# Fitting an antibody to the RimM PRC barrel

How does an antibody hold a surface where acids and bases lie among small patches of nonpolar side chains? Water already solvates the charged groups well, so each new contact has to repay the cost of displacing it. That is the problem posed by our target, the PRC barrel domain of ribosome maturation factor RimM from Prochlorococcus marinus.

The target sequence: KDEYHYHDLIGLEARRGPSKALIGYVTDLIKGGNDLLEIELVEGKKVLVPFVKEIVPEIEIKEKWLLINPPPGL

The starting antibody Fv: VH: QVQLQESGPGLVKPSQTLSLTCSFSGFSLATTPGQWGWIRQPSGKGLEWLAYIVGPRTTKYNPSLKSRLTISKDTSKNQVSLKITSVTAADTAVYFCARLQGDEDDYWGQGTLVTVSS VL: DIQMTQSTSSLSASVGDRVTITCRASQRINNYLAWYQQKPGKAVKLLIYYADTLQSGVPSRFSGSGSGTDYTLTISSLQQEDFATYFCQQYYGKYLTFGQGTKLEIK

Modelled complex:
């Protein structure tokens, strides 16, 4: 139900806030004890965010974006 | 309408670097999400995935070829490029560029033949 | 690596025949499988993705089925323009792999 596969996610826009502003792109899914999304920000830096509902509350595969609600300091 | 067009040298001598370019029309690489990559096919043989690029600069390579491959994206030219170093006859193939997301928006170019010969 | 096997390399058939092409993965790929058509001198054409979803513009005589490790492309009534080589491709893993191809020839 909340299962997402690697190639469903890679390449999606990462967006933030009520305006759905583009902040970057999903570039990897790192499987482990806690799954992490790698996001390449539009300014070029890469960040890792936990792949959990609290941080990634909305995923729109058909429209090619997902929403990031990052913790403070990210 | 979306079009992808490969451009390459046709003939390359062994030990040289093979350079390929994929030009996109009908959309902008700067604003279109996806995995953009290269596949090759030696004559009468199967298809082999080489690389794809995601986002501005994140690259993934076929592990068996990784040390010889470089893929890059130039959004100002609306192009994706591939370099293969130290080529041998085994690199003779038709080279295709494609969007490789695994959905309805995937599309391939027509391919360009590269022959590696003395 | 996930290996894709098309056990039949060449298949002969006549116009009007029902044709079945099979593809086996070395592990479960959860329907992350595409079928492509390749004709000499033509671009490779996506026919089916996600195992059974028909690409826009592809004739309805083409269909895909299967699950787990075993997948099938079916052409319900073969037409003259369908003589080509057909490849399966998995995209379950981050590294993409293709079957060897099945060449469909006129009988």

All structures here are modeled, so every effect on binding is a prediction rather than a measurement. Antibody residues carry the label VH or VL and are numbered sequentially along each chain, while unlabeled residues belong to the target. Each round makes one mutation in the current lead, the best design so far.

## CDR-H2 and the target's strands

Is VH T58S likely to reinforce the interaction? No, the prediction leaves it about as it is, and the starting design remains the lead. VH Thr58, in CDR-H2, rests against Thr27 and hydrogen-bonds to Glu40 and Lys46. Serine keeps the hydroxyl and all of these contacts, which suggests that threonine's methyl group adds little.

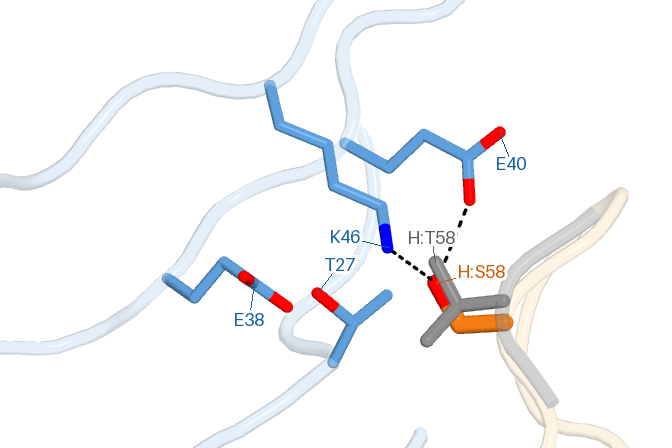
VH T58S beside Thr27, Glu38, Glu40 and Lys46, with the old side chain gray, the new one orange and target residues blue. These views use one predicted model apiece and draw its polar contacts as dashes; the discussion ignores those that don't recur across predictions.

Should VH V54N bind worse than the current lead? Yes, it is predicted to be probably worse, and valine stays. VH Val54 lies against Ile10 and Thr27, whereas the asparagine variant cannot be placed reliably. A polar amide may be a poor match for this partly nonpolar patch.

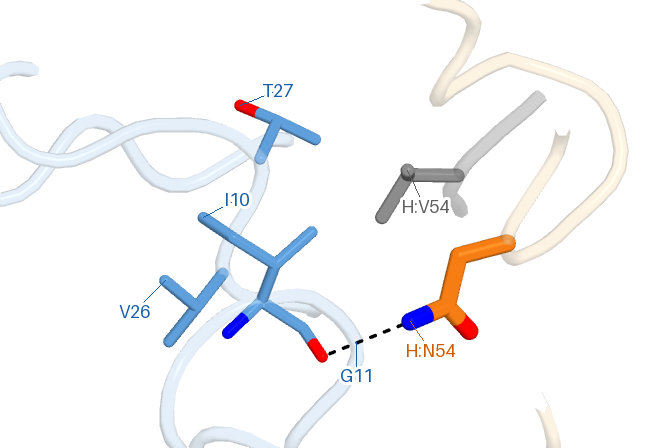
VH V54N near Ile10, Gly11, Val26 and Thr27.

## CDR-L3 and CDR-H1 around the helix

What verdict describes the predicted effect of VL K94F? Decline, so the mutation is dropped. VL Lys94, in CDR-L3, leans on Tyr6 in the target's helix and forms a salt bridge with Asp28. No trustworthy pose emerges with phenylalanine, but its ring cannot supply that charge, a plausible reason for the loss.

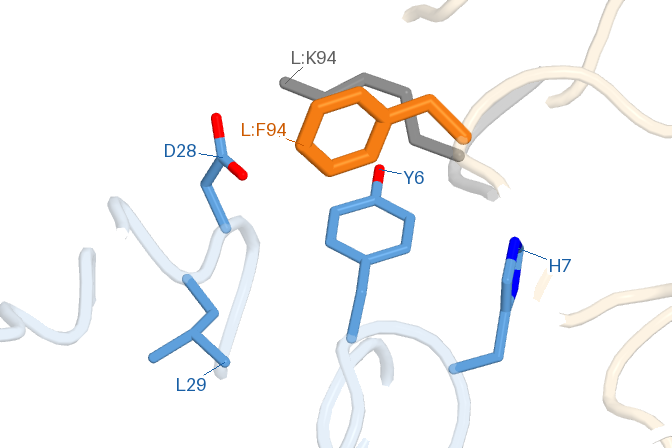
VL K94F with Tyr6, His7, Asp28 and Leu29.

Could VH P33Y cost the antibody some of its grip? No, the modeled grip stays much as before, and proline is retained. In CDR-H1, VH Pro33 touches Glu13 and Lys64. Tyrosine contacts Gly11, Leu12 and Lys64 and hydrogen-bonds to the backbone of His7 and Asp8. Other contacts shift too, with VH Thr58 losing its hydrogen bond to Lys46, so gains and losses may cancel.

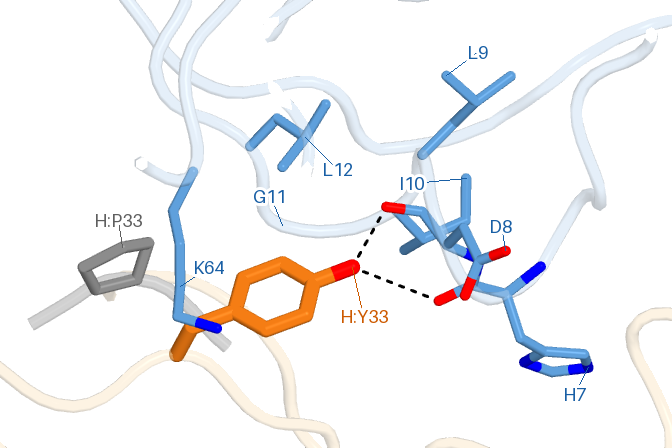
VH P33Y with Lys64 and the stretch from His7 to Leu12.

Does VL G93N leave affinity where it was? No, predicted affinity rises slightly, and this variant becomes the current lead. Both glycine and asparagine hydrogen-bond to His7 through their backbone. Elsewhere, VH Asp105 loses its salt bridge to Lys64 and VL Tyr92 its packing against His5, so the contacts do not explain the gain. Perhaps replacing flexible glycine steadies CDR-L3.

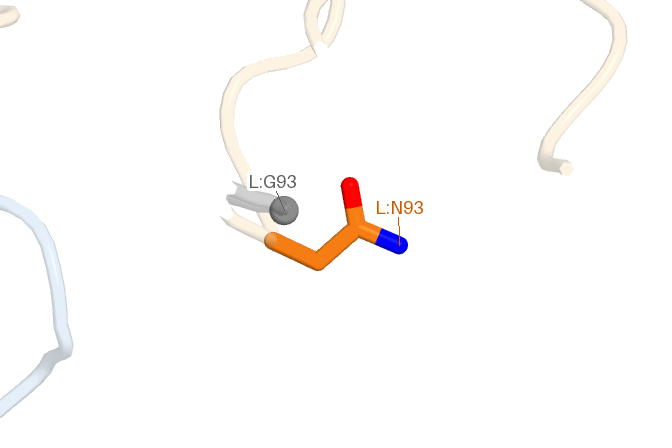
VL G93N, with no target residue near enough to be drawn.

## The polar contacts of CDR-H3 and CDR-H2

Does VH Q101H hurt binding? No, computed binding is essentially unchanged, and the lead stands. VH Gln101, in CDR-H3, hydrogen-bonds to the backbone of His7 and Ile10. Histidine simply rests against His7, while VH Gln35 picks up a bond to the Ile10 backbone, which may compensate.

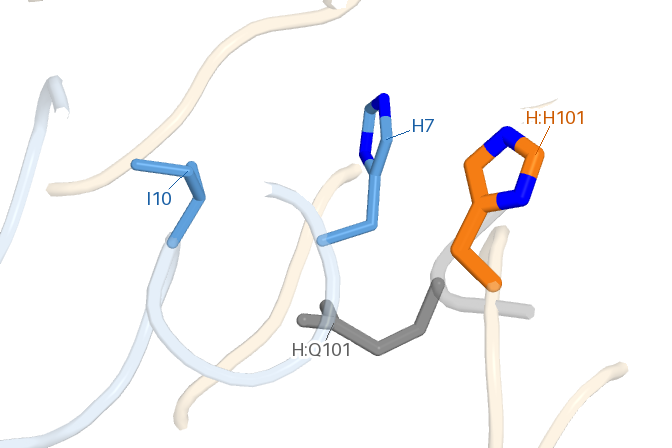
VH Q101H beside His7 and Ile10.

Is VH T58S likely to strengthen the interaction now that VL Asn93 is present? No, the prediction is again about level, and threonine stays. Serine preserves the Thr27 packing and the side-chain hydrogen bonds, but gives up packing against Lys46 and a backbone bond to Glu40. New contacts elsewhere, including a backbone bond from VH Ala30 to Tyr25, may offset the losses.

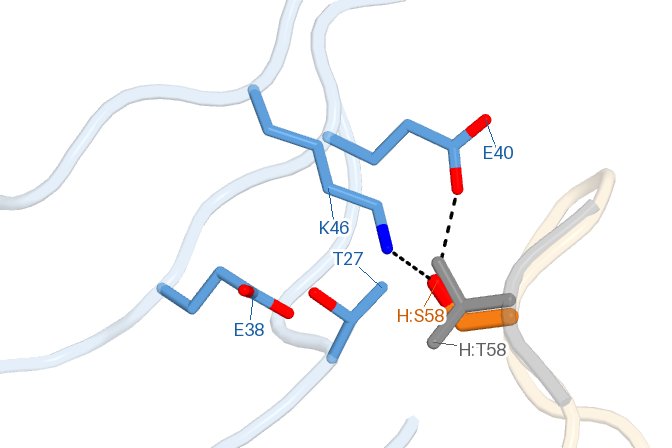
VH T58S among Thr27, Glu38, Glu40 and Lys46.

Should we expect VH Q101G to bind worse than the current lead? No, it is predicted to bind about equally, and is not adopted. Glycine only grazes His7, and glutamine's hydrogen bonds disappear. VH Gln35 now bonds to the backbone of both His7 and Ile10, apparently taking over the job.

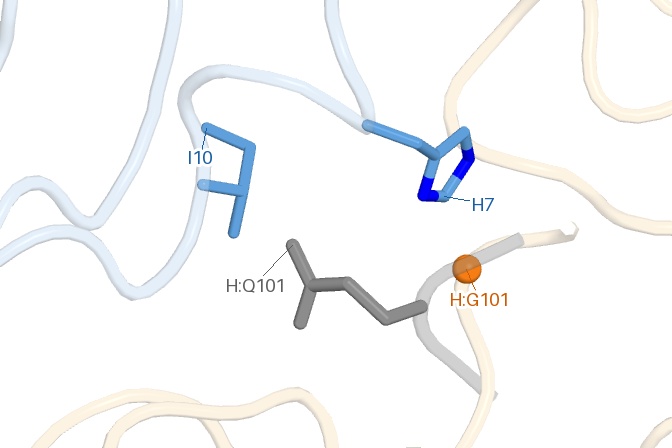
VH Q101G with His7 and Ile10.

What change in binding is predicted for VH R57N? None, so arginine remains. VH Arg57 meets Glu40 through packing, a salt bridge and a backbone hydrogen bond, and asparagine keeps only the backbone bond. The salt bridge may be worth little, or new ones from VH Glu104 and VH Asp105 to Lys64 may cover its loss.

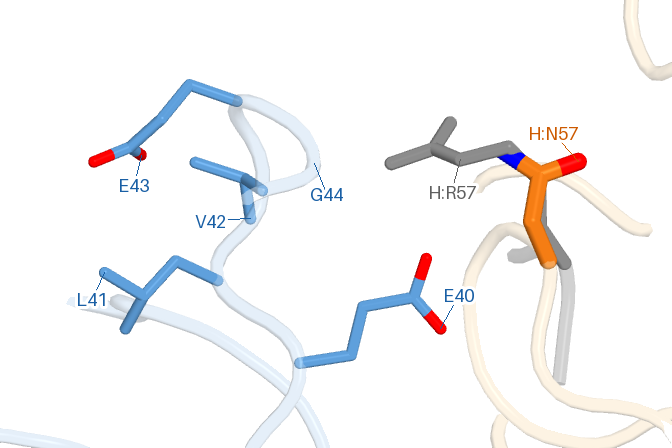
VH R57N alongside the segment from Glu40 to Gly44.

Could VH Q101E loosen the antibody's hold? No, the modeled hold is about the same, and the lead does not change. Glutamate trades glutamine's bonds to the His7 and Ile10 backbone for a salt bridge with Lys64. Pairing charges means shedding water, which may be why the exchange brings no net gain.

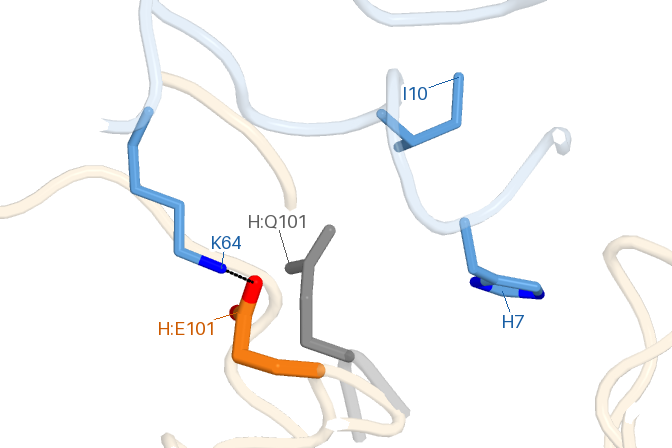
VH Q101E with His7, Ile10 and Lys64.

## From His5 across to Lys64

Does VL Y91S leave affinity intact? Yes, predicted affinity is intact, though with no gain the lead keeps tyrosine. This CDR-L3 ring lies against His5 and His7. Serine loses that packing but retains the backbone hydrogen bond to His5, and VL Tyr50 gains a bond to Asp8. The ring seems dispensable in this setting.

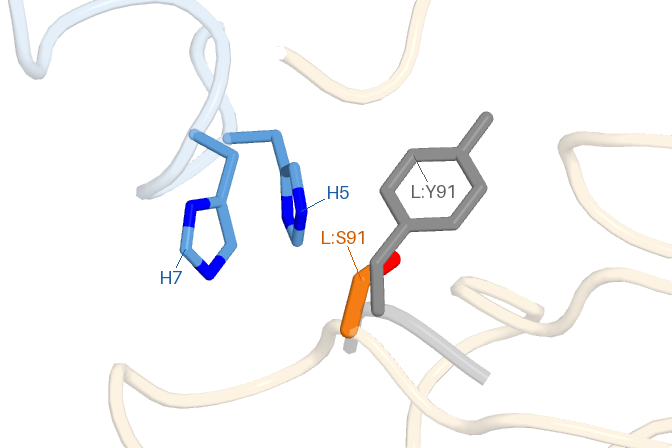
VL Y91S next to His5 and His7.

Does VH V54H harm binding? Yes, predicted binding suffers, and the mutation is discarded. Valine's contact with Ile10 and Thr27 gives way to a model too uncertain to interpret. Taken with the asparagine result, this suggests that the patch prefers a compact nonpolar side chain to a more polar or bulkier one.

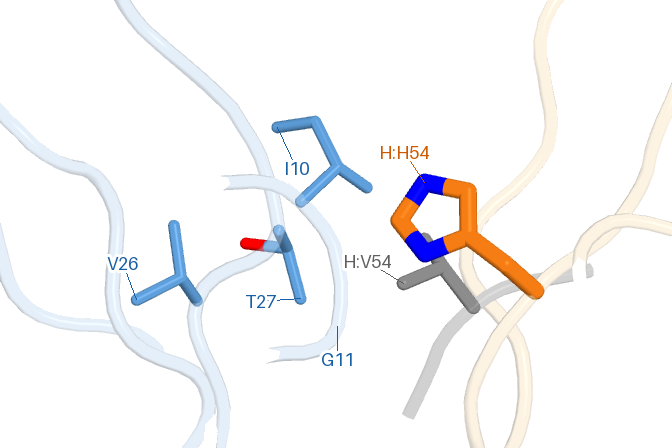
VH V54H near Ile10, Gly11, Val26 and Thr27.

Is VH T58D likely to reinforce the interface? No, the model leaves binding about level, and threonine is kept. Aspartate still touches Thr27 and replaces threonine's hydrogen bonds with a salt bridge to Lys46. It also brings negative charge close to Glu38 and Glu40, so attraction and repulsion plausibly balance.

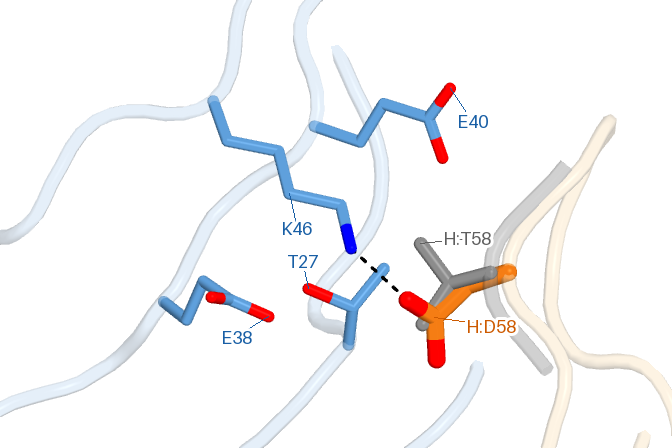
VH T58D among Thr27, Glu38, Glu40 and Lys46.

Should VH R99W fall behind the current lead? No, expected binding is about the same, and the lead stays. VH Arg99, in CDR-H3, holds a positive charge near Lys64, while tryptophan makes no lasting contact with the target. Any relief from repulsion may be offset as VH Gln101 loses its bonds to the His7 and Ile10 backbone.

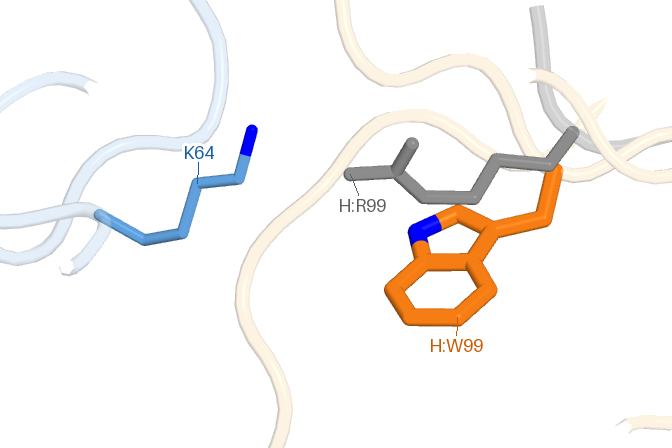
VH R99W with Lys64.

## Around His7, Glu40 and Asp28

Which word sums up the predicted effect of VL L96F? Improvement, and the mutation joins VL G93N in the current lead. Leucine and phenylalanine both sit against His7 from this CDR-L3 position, so no new partner explains the gain. A flat aromatic ring may fit the histidine ring better than a branched aliphatic side chain does.

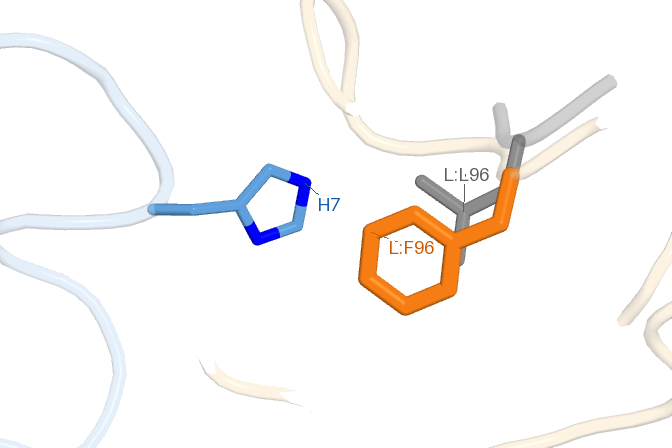
VL L96F beside His7.

Could VH P56V cost some grip? No, the computed grip tightens, and this mutation is also carried forward. Valine keeps proline's packing against Tyr25 and Glu40 and adds a backbone hydrogen bond to Glu40, although VH Arg57 loses its salt bridge there. Proline has no backbone NH to donate, so supplying one is a likely source of the benefit.

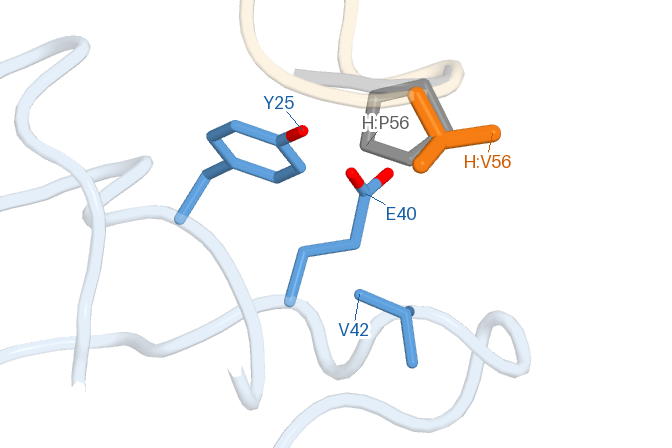
VH P56V with Tyr25, Glu40 and Val42.

Does affinity survive VH K60W intact? No, predicted affinity drops, and lysine stays. VH Lys60, in CDR-H2, forms a salt bridge with Asp28 and hydrogen-bonds to the Thr27 backbone. Tryptophan merely lies against Asp28. Several other contacts rearrange, but the simplest reading is that this carboxylate needs its positive partner.

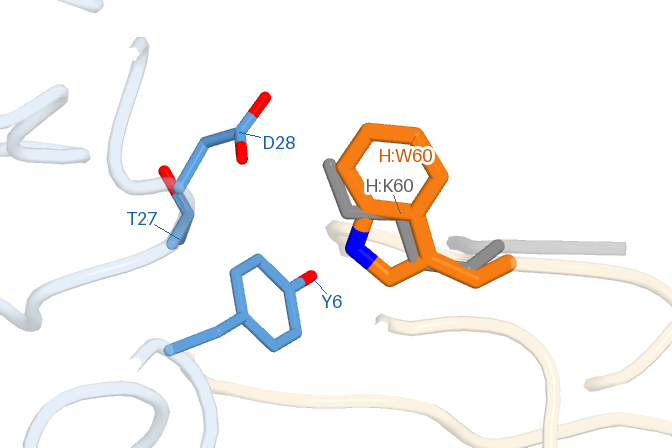
VH K60W near Tyr6, Thr27 and Asp28.

Does the reversion VL F96L hurt binding? Yes, predicted binding is far worse, so phenylalanine is retained. Leucine still touches His7, and VH Gln35 and VL Tyr91 gain packing there, while VH Val56 loses its packing against Glu40. These changes hardly account for so large a drop, which again suggests that the quality of the fit against His7 matters.

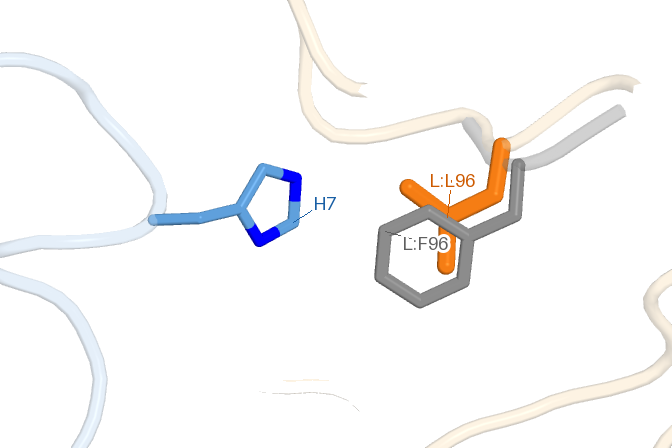
VL F96L beside His7.

Is VH V56K likely to strengthen the interaction? No, it is predicted to stay about the same, and valine remains. Lysine gives up the packing against Tyr25 and Glu40 but keeps the backbone bond to Glu40, while VH Asp105 regains its salt bridge to Lys64. That such different side chains perform alike supports the idea that the backbone does the work here.

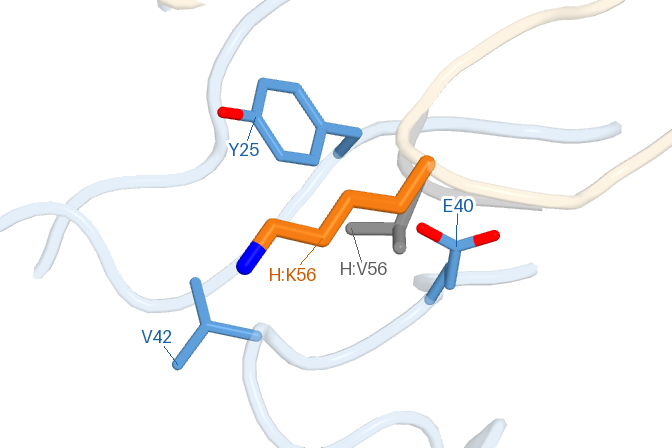
VH V56K with Tyr25, Glu40 and Val42.

## The whole interface

The best design overall combines VL G93N, VL L96F and VH P56V: VH: QVQLQESGPGLVKPSQTLSLTCSFSGFSLATTPGQWGWIRQPSGKGLEWLAYIVGVRTTKYNPSLKSRLTISKDTSKNQVSLKITSVTAADTAVYFCARLQGDEDDYWGQGTLVTVSS VL: DIQMTQSTSSLSASVGDRVTITCRASQRINNYLAWYQQKPGKAVKLLIYYADTLQSGVPSRFSGSGSGTDYTLTISSLQQEDFATYFCQQYYNKYFTFGQGTKLEIK

It is predicted to bind far better than the starting Fv, with moderate confidence in the modeled interface.

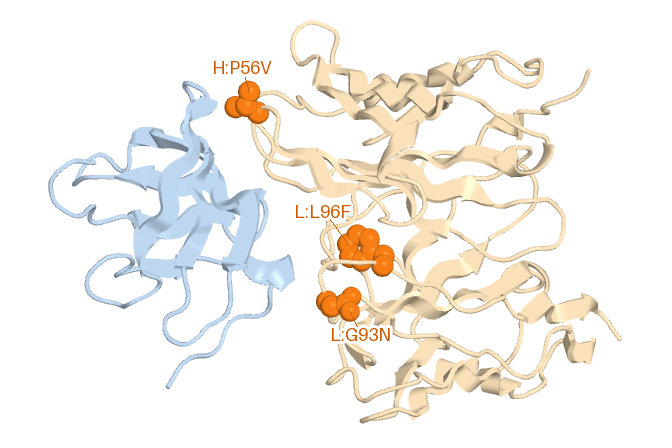
The final complex, with the target pale blue, the antibody pale orange and the side chains that differ from the start as orange spheres.

What, then, does this target want from a binder? At the helix, the predictions favor an aromatic phenylalanine at VL 96 against His7 and, more mildly, asparagine over glycine at VL 93. Along CDR-H2, they favor a compact nonpolar valine at VH 54 against Ile10 and Thr27, and a residue at VH 56 whose backbone can donate a hydrogen bond to Glu40. Around Asp28, they favor keeping the lysines at both VH 60 and VL 94.

There is more freedom at VH 33, 57, 58, 99 and 101 and at VL 91, where the single mutations tried leave predicted binding about level, even when they add a salt bridge. The choices to avoid, on these predictions, are aromatic replacements for the lysines facing Asp28, histidine and probably asparagine at VH 54, proline at VH 56 and a return to leucine at VL 96.